Target: Protein D3, from Bilateria.

Target sequence: MDTAGIIPDIIDVKPASKATITYPSGAQVTLGNELTPTQVKDIPTVEFEAEAGSLYTLLLVDPDAPSRADPKLRELLHWLVINIPGNKVSEGQTIAEYIGAGPREGTGLHRYVFLVFKQNDKITTEKFVSKTSRTGRTNVKARDYIQKYSFGGPVAGNFFQAQFDDYVNTLLETVK

Starting binder sequence: QTPEEKFAKFLRIAKDLAAESYEFAYEDSGSEEEAIKALKLMIEALLKENPQYRRAFEKVKEEAVEEYIREAKERLRRRQ

In silico complex, binder last:
Amino acid sequence: MDTAGIIPDIIDVKPASKATITYPSGAQVTLGNELTPTQVKDIPTVEFEAEAGSLYTLLLVDPDAPSRADPKLRELLHWLVINIPGNKVSEGQTIAEYIGAGPREGTGLHRYVFLVFKQNDKITTEKFVSKTSRTGRTNVKARDYIQKYSFGGPVAGNFFQAQFDDYVNTLLETVK
Amino acid sequence: QTPEEKFAKFLRIAKDLAAESYEFAYEDSGSEEEAIKALKLMIEALLKENPQYRRAFEKVKEEAVEEYIREAKERLRRRQ
């Protein structure tokens, strides 16, 4: 996390543990490994150590949109699930539906960063963003969620890197 | 692919991304000046990621920038 510039690009505090993230393709996220957009097109399984009775927020962002050299859309929101009971992500409330890695051709490697936060209270103030929508996904800051909901440091995190492959063309046809 | 075909592909990529950068900045600010700045910043970012095209791009830079601005304005019109 530190050597990849995620601190301070996205967060100020190192995640307490590594989240286990496995894609239906069989690809696994291992702290900055390169995966392809094809490998990560579908919703992954995300596992982390959680306290019984607590609620969690899962966030996936790309800080390198449109490119790491000029990230003026930082951060691009790829997935947001709130009110996750314990570690059961599928039982949480999806606010931003999962969109897989979509790095544009010619823009190099993008980082895709998973962050898990313990909530203080149930969250009721977020607006839904569908998988077909760019509206509400650009210029989203992990720090803004941390401040808005008074999160501590992330309880878990992980990341992969990806660059363009042909699947990105298919993805771009469905997201407006 | 020949070097000429690869450069032509780079120009198409640059056109798409630079025009998109113009659109986003214009929708944010209402300012053509800010939109042109964003377009030029995207071009520089692409050249940093693809330095093999820098010399060839410099030969066509003024024409490319004008073309990318025209493309962005056309995209904005089609949305209305």
């Amino acid at each position: 996390m530190d050597t990849a510039g995620i601190i301070p690009d996205i967060i100020d505090v190192k995640p307490a543990s590594k989240a286990t993230i496995t894609y239906p393709s069989g690809a696994q996220v291992t702290l900055g490994n390169e995966l392809t957009p094809t490998q990560v097109k579908d919703i992954p399984t995300v596992e982390f150590e959680a306290e019984a009775g607590s609620l969690y927020t899962l966030l996936l962002v790309d800080p390198d949109a449109p490119s790491r050299a000029d990230p003026k859309l930082r951060e691009l929101l790829h997935w947001l699930v709130i009110n996750i009971p314990g570690n059961k992500v599928s039982e949480g409330q999806t606010i931003a539906e999962y969109i897989g890695a979509g790095p544009r051709e010619g823009t190099g490697l993008h980082r895709y960063v998973f962050l898990v936060f313990k909530q203080n209270d149930k969250i009721t103030t977020e607006k839904f963003v569908s998988k077909t929508s760019r509206t509400g996904r650009t210029n989203v800051k992990a720090r803004d969620y941390i401040q808005k909901y008074s999160f501590g440091g992330p309880v878990a995190g992980n990341f992969f890197q990806a660059q363009f492959d042909d699947y990105v063309n298919t993805l771009l046809e469905t997201v407006k | 692919q020949t070097p000429e075909e690869k450069f032509a592909k780079f120009l198409r990529i640059a056109k798409d991304l630079a025009a998109e950068s113009y659109e986003f900045a214009y929708e944010d600010s209402g300012s053509e000046e800010e939109a042109i700045k964003a377009l030029k910043l995207m071009i520089e970012a692409l050249l940093k990621e693809n330095p093999q095209y820098r010399r060839a791009f410099e030969k066509v830079k003024e024409e490319a920038v004008e073309e990318y601005i025209r493309e962005a304005k056309e995209r904005l019109r089609r949305r209305q």

All structures and effects on binding described here were computed, and none has been tested experimentally.

## Mutant 1: I13L, E49S

In the starting binder, I13 on helix 1 rested against target E105, and E49 on helix 2 against target T107. With both replaced, predicted affinity was flagged as sharply down. No reliable pose emerged, so neither substitution could be singled out, and the start remained the incumbent.

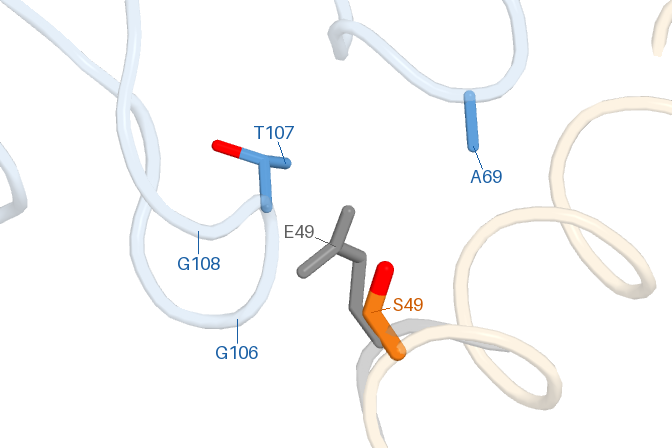
E49S laid onto the earlier pose, with the old side chain gray, the new one orange and target A69, G106, T107 and G108 blue. Throughout, dashed lines are the polar contacts of just the one model drawn; some don't hold up in repeat predictions, and the text doesn't count them.

## Mutant 2: E49V, N50T

Binder E49 lay against target T107, while N50, in the following loop, hydrogen-bonded to the backbone of target G106. With these substitutions, recognition was predicted to deteriorate severely. The mutant could not be placed with confidence. Two β-branched side chains may have suited the end of helix 2 poorly.

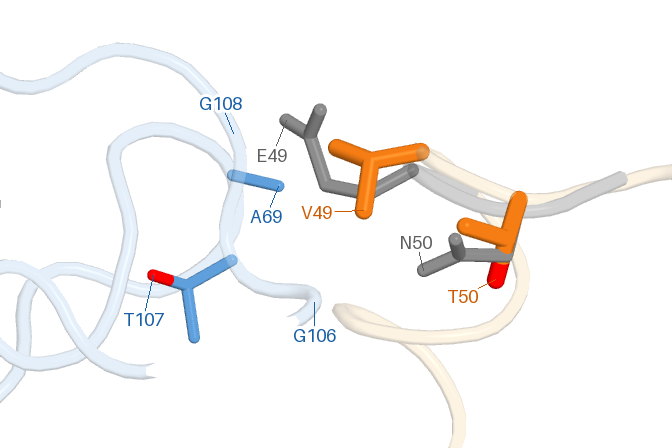
E49V and N50T laid onto the earlier pose, beside target A69 and G106 to G108.

## Mutant 3: A38S, R55K

Binder A38 on helix 2 only grazed target K72, and R55 on helix 3 had no stable partner. Computed affinity showed a large improvement over the incumbent. S38 hydrogen-bonded to K72, and binder M42 gained a backbone hydrogen bond to target D70. The small polar serine was the likelier contributor, though it was never tested alone. Both substitutions were carried forward.

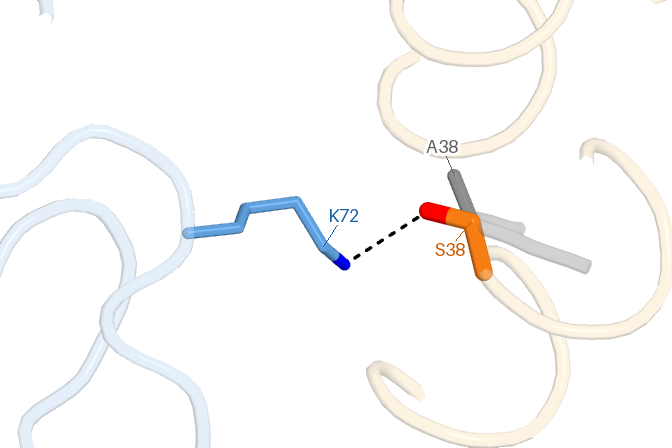
A38S beside target K72.

## Mutant 4: L41R, N50H

Binder L41 on helix 2 brushed target D70, and N50 bonded to the backbone of target G106. Predicted affinity went far down. R41 still only brushed D70, and H50 kept the bond while leaning on G106, but binder M42 lost its backbone bond to D70. The larger side chains may have nudged helix 2.

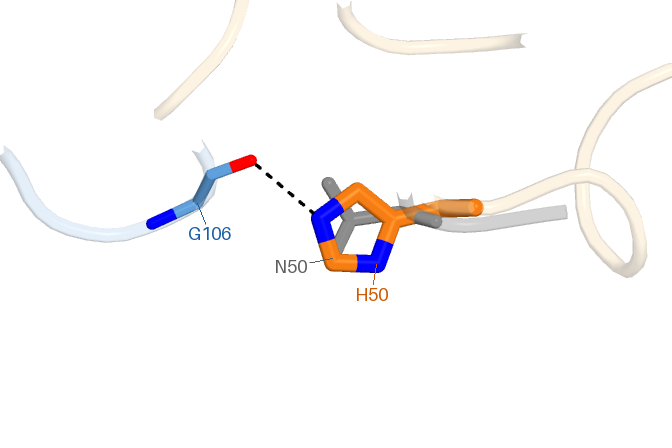
N50H beside target G106.

## Mutant 5: D28K

Binder D28 on helix 1 made no lasting contact with the target. With lysine there, recognition was expected to improve. K28 found no partner either, so the contacts did not explain the gain, although a longer-range charge effect was possible. This mutant became the incumbent.

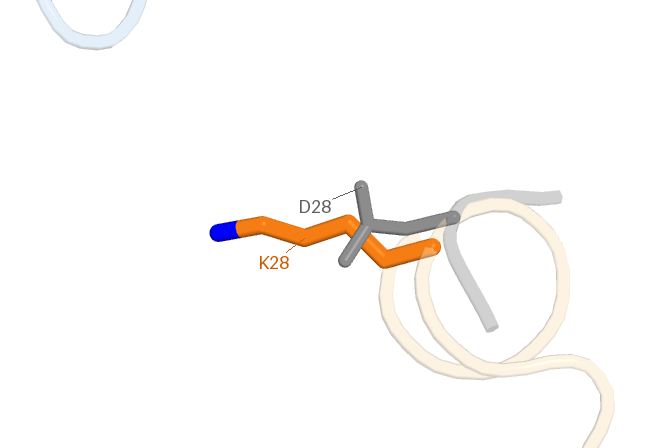
D28K, with no target residue near enough to be drawn.

## Mutant 6: M42D

Binder M42 sat against target P66 and made a backbone hydrogen bond to target D70. Modelled affinity showed a steep decline from the incumbent. No dependable pose was found. A short, charged aspartate was probably a poor replacement for methionine against the nonpolar proline ring.

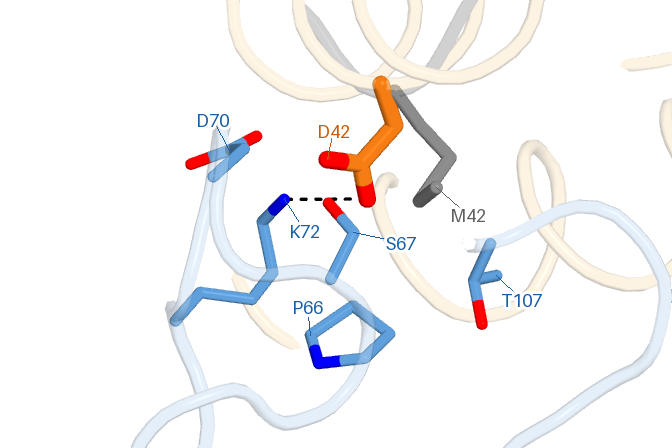
M42D among target P66, S67, D70, K72 and T107.

## Mutant 7: I13V, S21A

On binder helix 1, I13 touched target E105, while S21 lay against target K72 and hydrogen-bonded to it. The pair was flagged as far lower in predicted affinity. Its pose was uncertain. Valine shortened one side chain and alanine removed the other's hydroxyl, and either could have loosened the helix's hold.

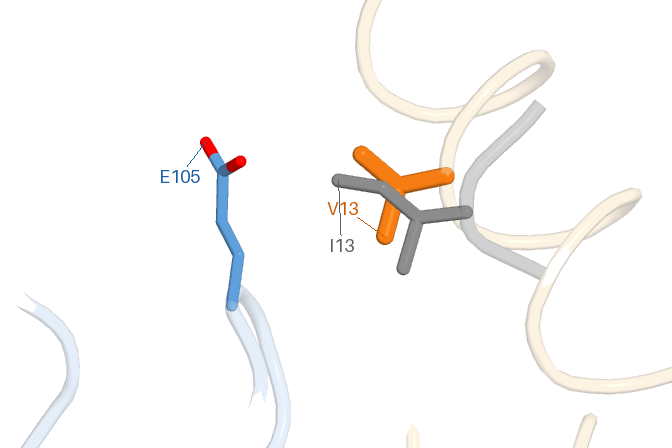
I13V beside target E105.

## Mutant 8: I13V, L46F

Binder I13 met target E105, and L46 on helix 2 covered target G106. With both changed, recognition was predicted to worsen greatly. No convincing complex resulted. Phenylalanine may have crowded the target loop, but I13V, shared with the previous mutant, was also suspect.

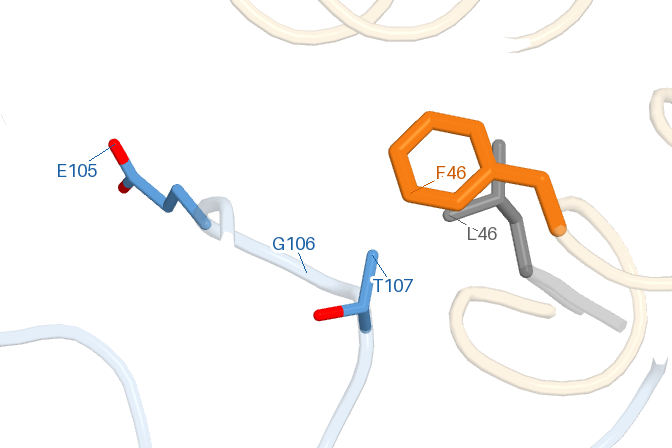
L46F beside target E105, G106 and T107.

## Mutant 9: L17F, L41F

Binder L17 on helix 1 leaned on target R104, and L41 skimmed target D70. Computed affinity fell far below the incumbent's. F17 reached target P66, R104 and T107, and F41 settled against D70. Binder M42 now touched D70 but lost its backbone bond there, suggesting that the rings added contact at the expense of fit.

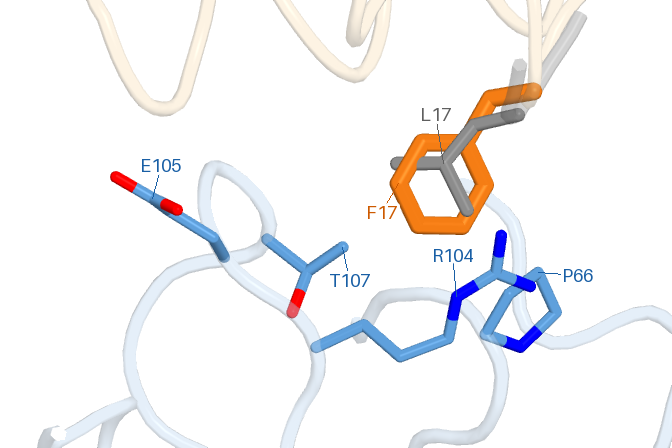
L17F among target P66, R104, E105 and T107.

## Mutant 10: K48I

Binder K48 on helix 2 made only glancing contact with target A69. Predicted affinity was sharply down. The binder took a different pose, with I48 against target P66. The new hydrophobic side chain may have encouraged a poorer arrangement in this background.

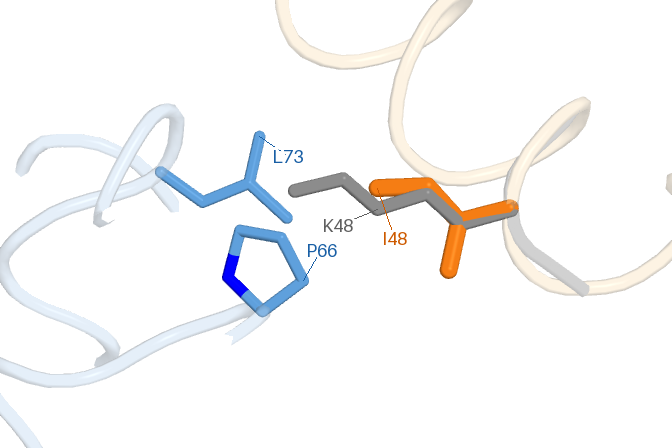
K48I with the old binder laid onto the new pose, beside target P66 and L73.

## Mutant 11: K9N, M42Q

Binder K9 on helix 1 formed a salt bridge with target E105, and M42 engaged target P66 and D70. After both substitutions, recognition was expected to deteriorate badly. N9 offered E105 just a hydrogen bond, while Q42 merely grazed target P66, S67, D70 and K72. Lost charge pairing and looser nonpolar packing were both plausible causes.

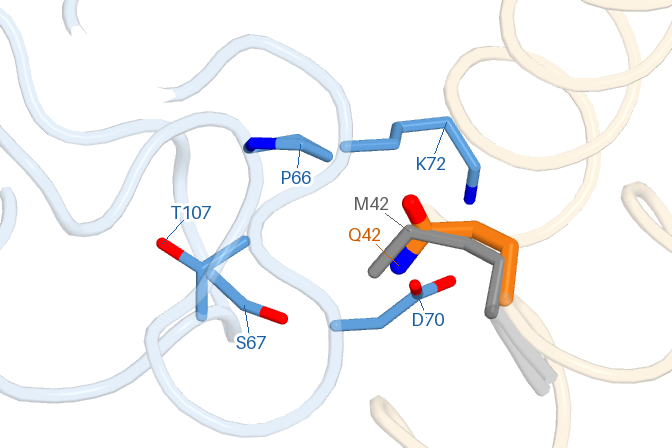
M42Q among target P66, S67, D70, K72 and T107.

## Mutant 12: K9N, E49R

Binder K9 paired with target E105, and E49 lay along target T107 and G108. Modelled affinity showed a large decline from the incumbent. No trustworthy pose was available to explain it, leaving the lost charge at position 9 and the longer, oppositely charged arginine as candidates.

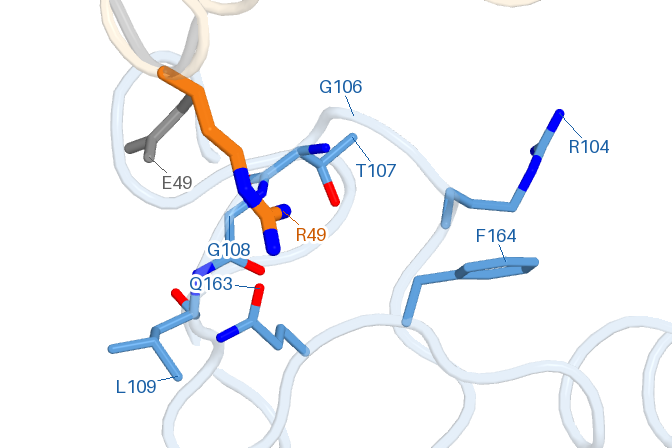
E49R laid onto the earlier pose, near target R104, G106 to L109, Q163 and F164.

## Mutant 13: L17S, S21M

Binder L17 rested on target R104, and S21 hydrogen-bonded to target K72. Predicted affinity was flagged as much lower. S17 had no stable contact, and M21 lay against target L73 instead of K72. Binder E20, F24 and L41 picked up target R134, T138 and K72, respectively, while M42 lost its bond to target D70 and A45 left target A69. The new contacts apparently failed to make up for the old.

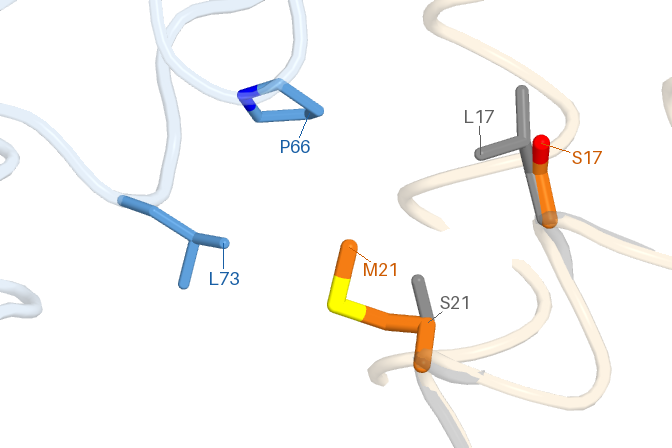
S21M and L17S with the old binder laid onto the new pose, beside target P66 and L73.

## Mutant 14: L41Y, L46Q

Binder L41 scarcely reached target D70, whereas L46 sat on target G106. With these substitutions, recognition was predicted to suffer heavily. The pose was unresolved. Polar glutamine may have been a poor stand-in for leucine, or tyrosine too bulky beside D70.

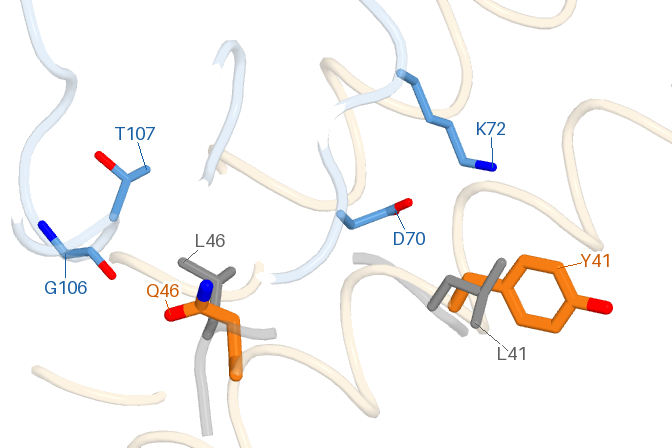
L46Q and L41Y near target D70, K72, G106 and T107.

## Mutant 15: L41K, K48I

Binder L41 and K48 lightly touched target D70 and A69, respectively. Computed affinity showed an improvement over the incumbent. I48 now rested on A69, while K41 still only grazed D70. Because K48I alone had fared badly in the same background, its effect evidently depended on L41K. A positive charge near D70 may have steadied the pose, though no salt bridge appeared. Both substitutions were kept.

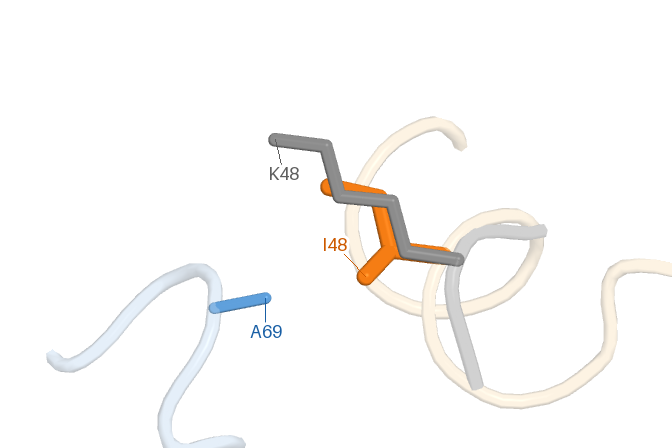
K48I beside target A69.

## Mutant 16: L17G, E49R

Binder L17 contacted target R104, and E49 spanned target T107 and G108. Predicted affinity dropped steeply. The mutant had no well-defined pose. Glycine removed a packing side chain and may have weakened helix 1, while E49R had already appeared in another poorly ranked pair.

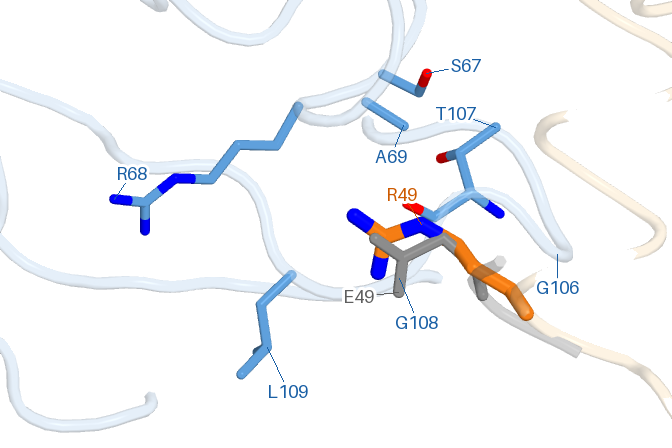
E49R near target S67 to A69 and G106 to L109.

## Mutant 17: M42Q, E49T

Binder M42 engaged target P66 and D70, and E49 lay over target T107 and G108. With both replaced, recognition was expected to deteriorate sharply. Q42 made only faint contacts and T49 retained only T107. Binder L46 and I48 also lost target G106 and A69, respectively, suggesting that helix 2 had loosened its grip.

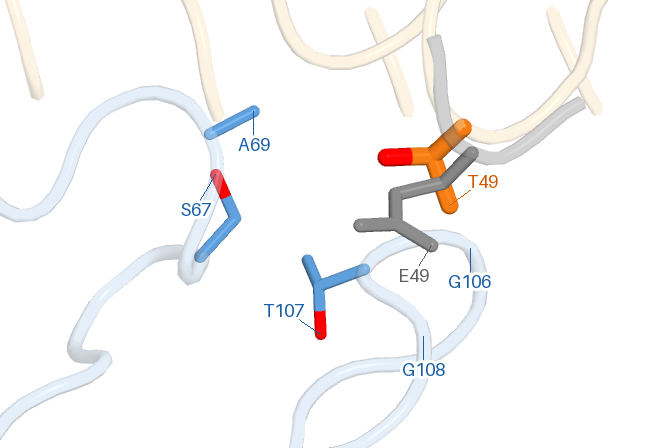
E49T near target S67, A69 and G106 to G108.

## The best design

Mutant 15 ranked highest, carrying D28K, A38S, L41K, K48I and R55K. It had a confidently modelled interface and was predicted to bind far better than the start.

Final binder sequence: QTPEEKFAKFLRIAKDLAAESYEFAYEKSGSEEEAIKSLKKMIEALLIENPQYRKAFEKVKEEAVEEYIREAKERLRRRQ

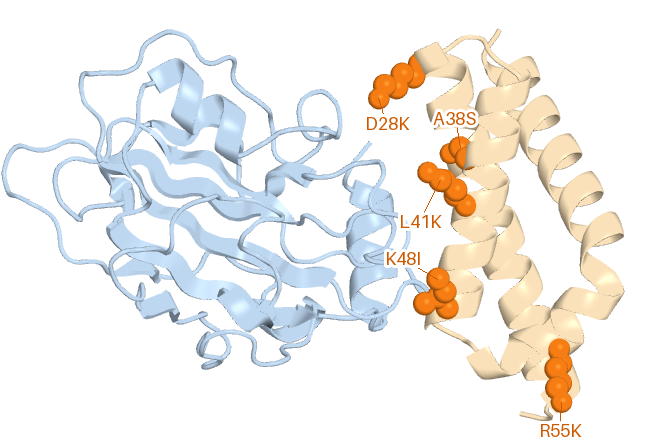
The final complex, with the target pale blue, the binder pale orange and side chains that differ from the start as orange spheres.

## What the target wants

The predictions favored two binder helices laid against the target loops around P66 to L73 and R104 to G108. On helix 1, that meant a positive K9 for target E105, with aliphatic I13 and L17 against target E105 and R104, and a small hydroxyl at S21 for target K72. Acidic D16 and E20 paired with target R104 and aromatic F24 met target L73, though these were never varied.

On helix 2, the clearest preference was for flexible, nonpolar M42 against target P66. The favored design also kept small A45 against target A69 and D70, aliphatic L46 over target G106 and T107, and the long side chain of E49 along target T107 and G108. Just beyond, N50 hydrogen-bonded to the target backbone at G106. Serine at binder position 38 was favored alongside R55K, although its bond to target K72 was not among the final contacts, and I48 was favored only with K41.

The predictions argued against aspartate at binder position 42 and against I48 without K41. They also disfavored pairs that put aromatic bulk at positions 17, 41 or 46, shrank L17, or replaced K9, I13, S21, M42, L46, E49 or N50, though the cost of each partner in those pairs remained uncertain.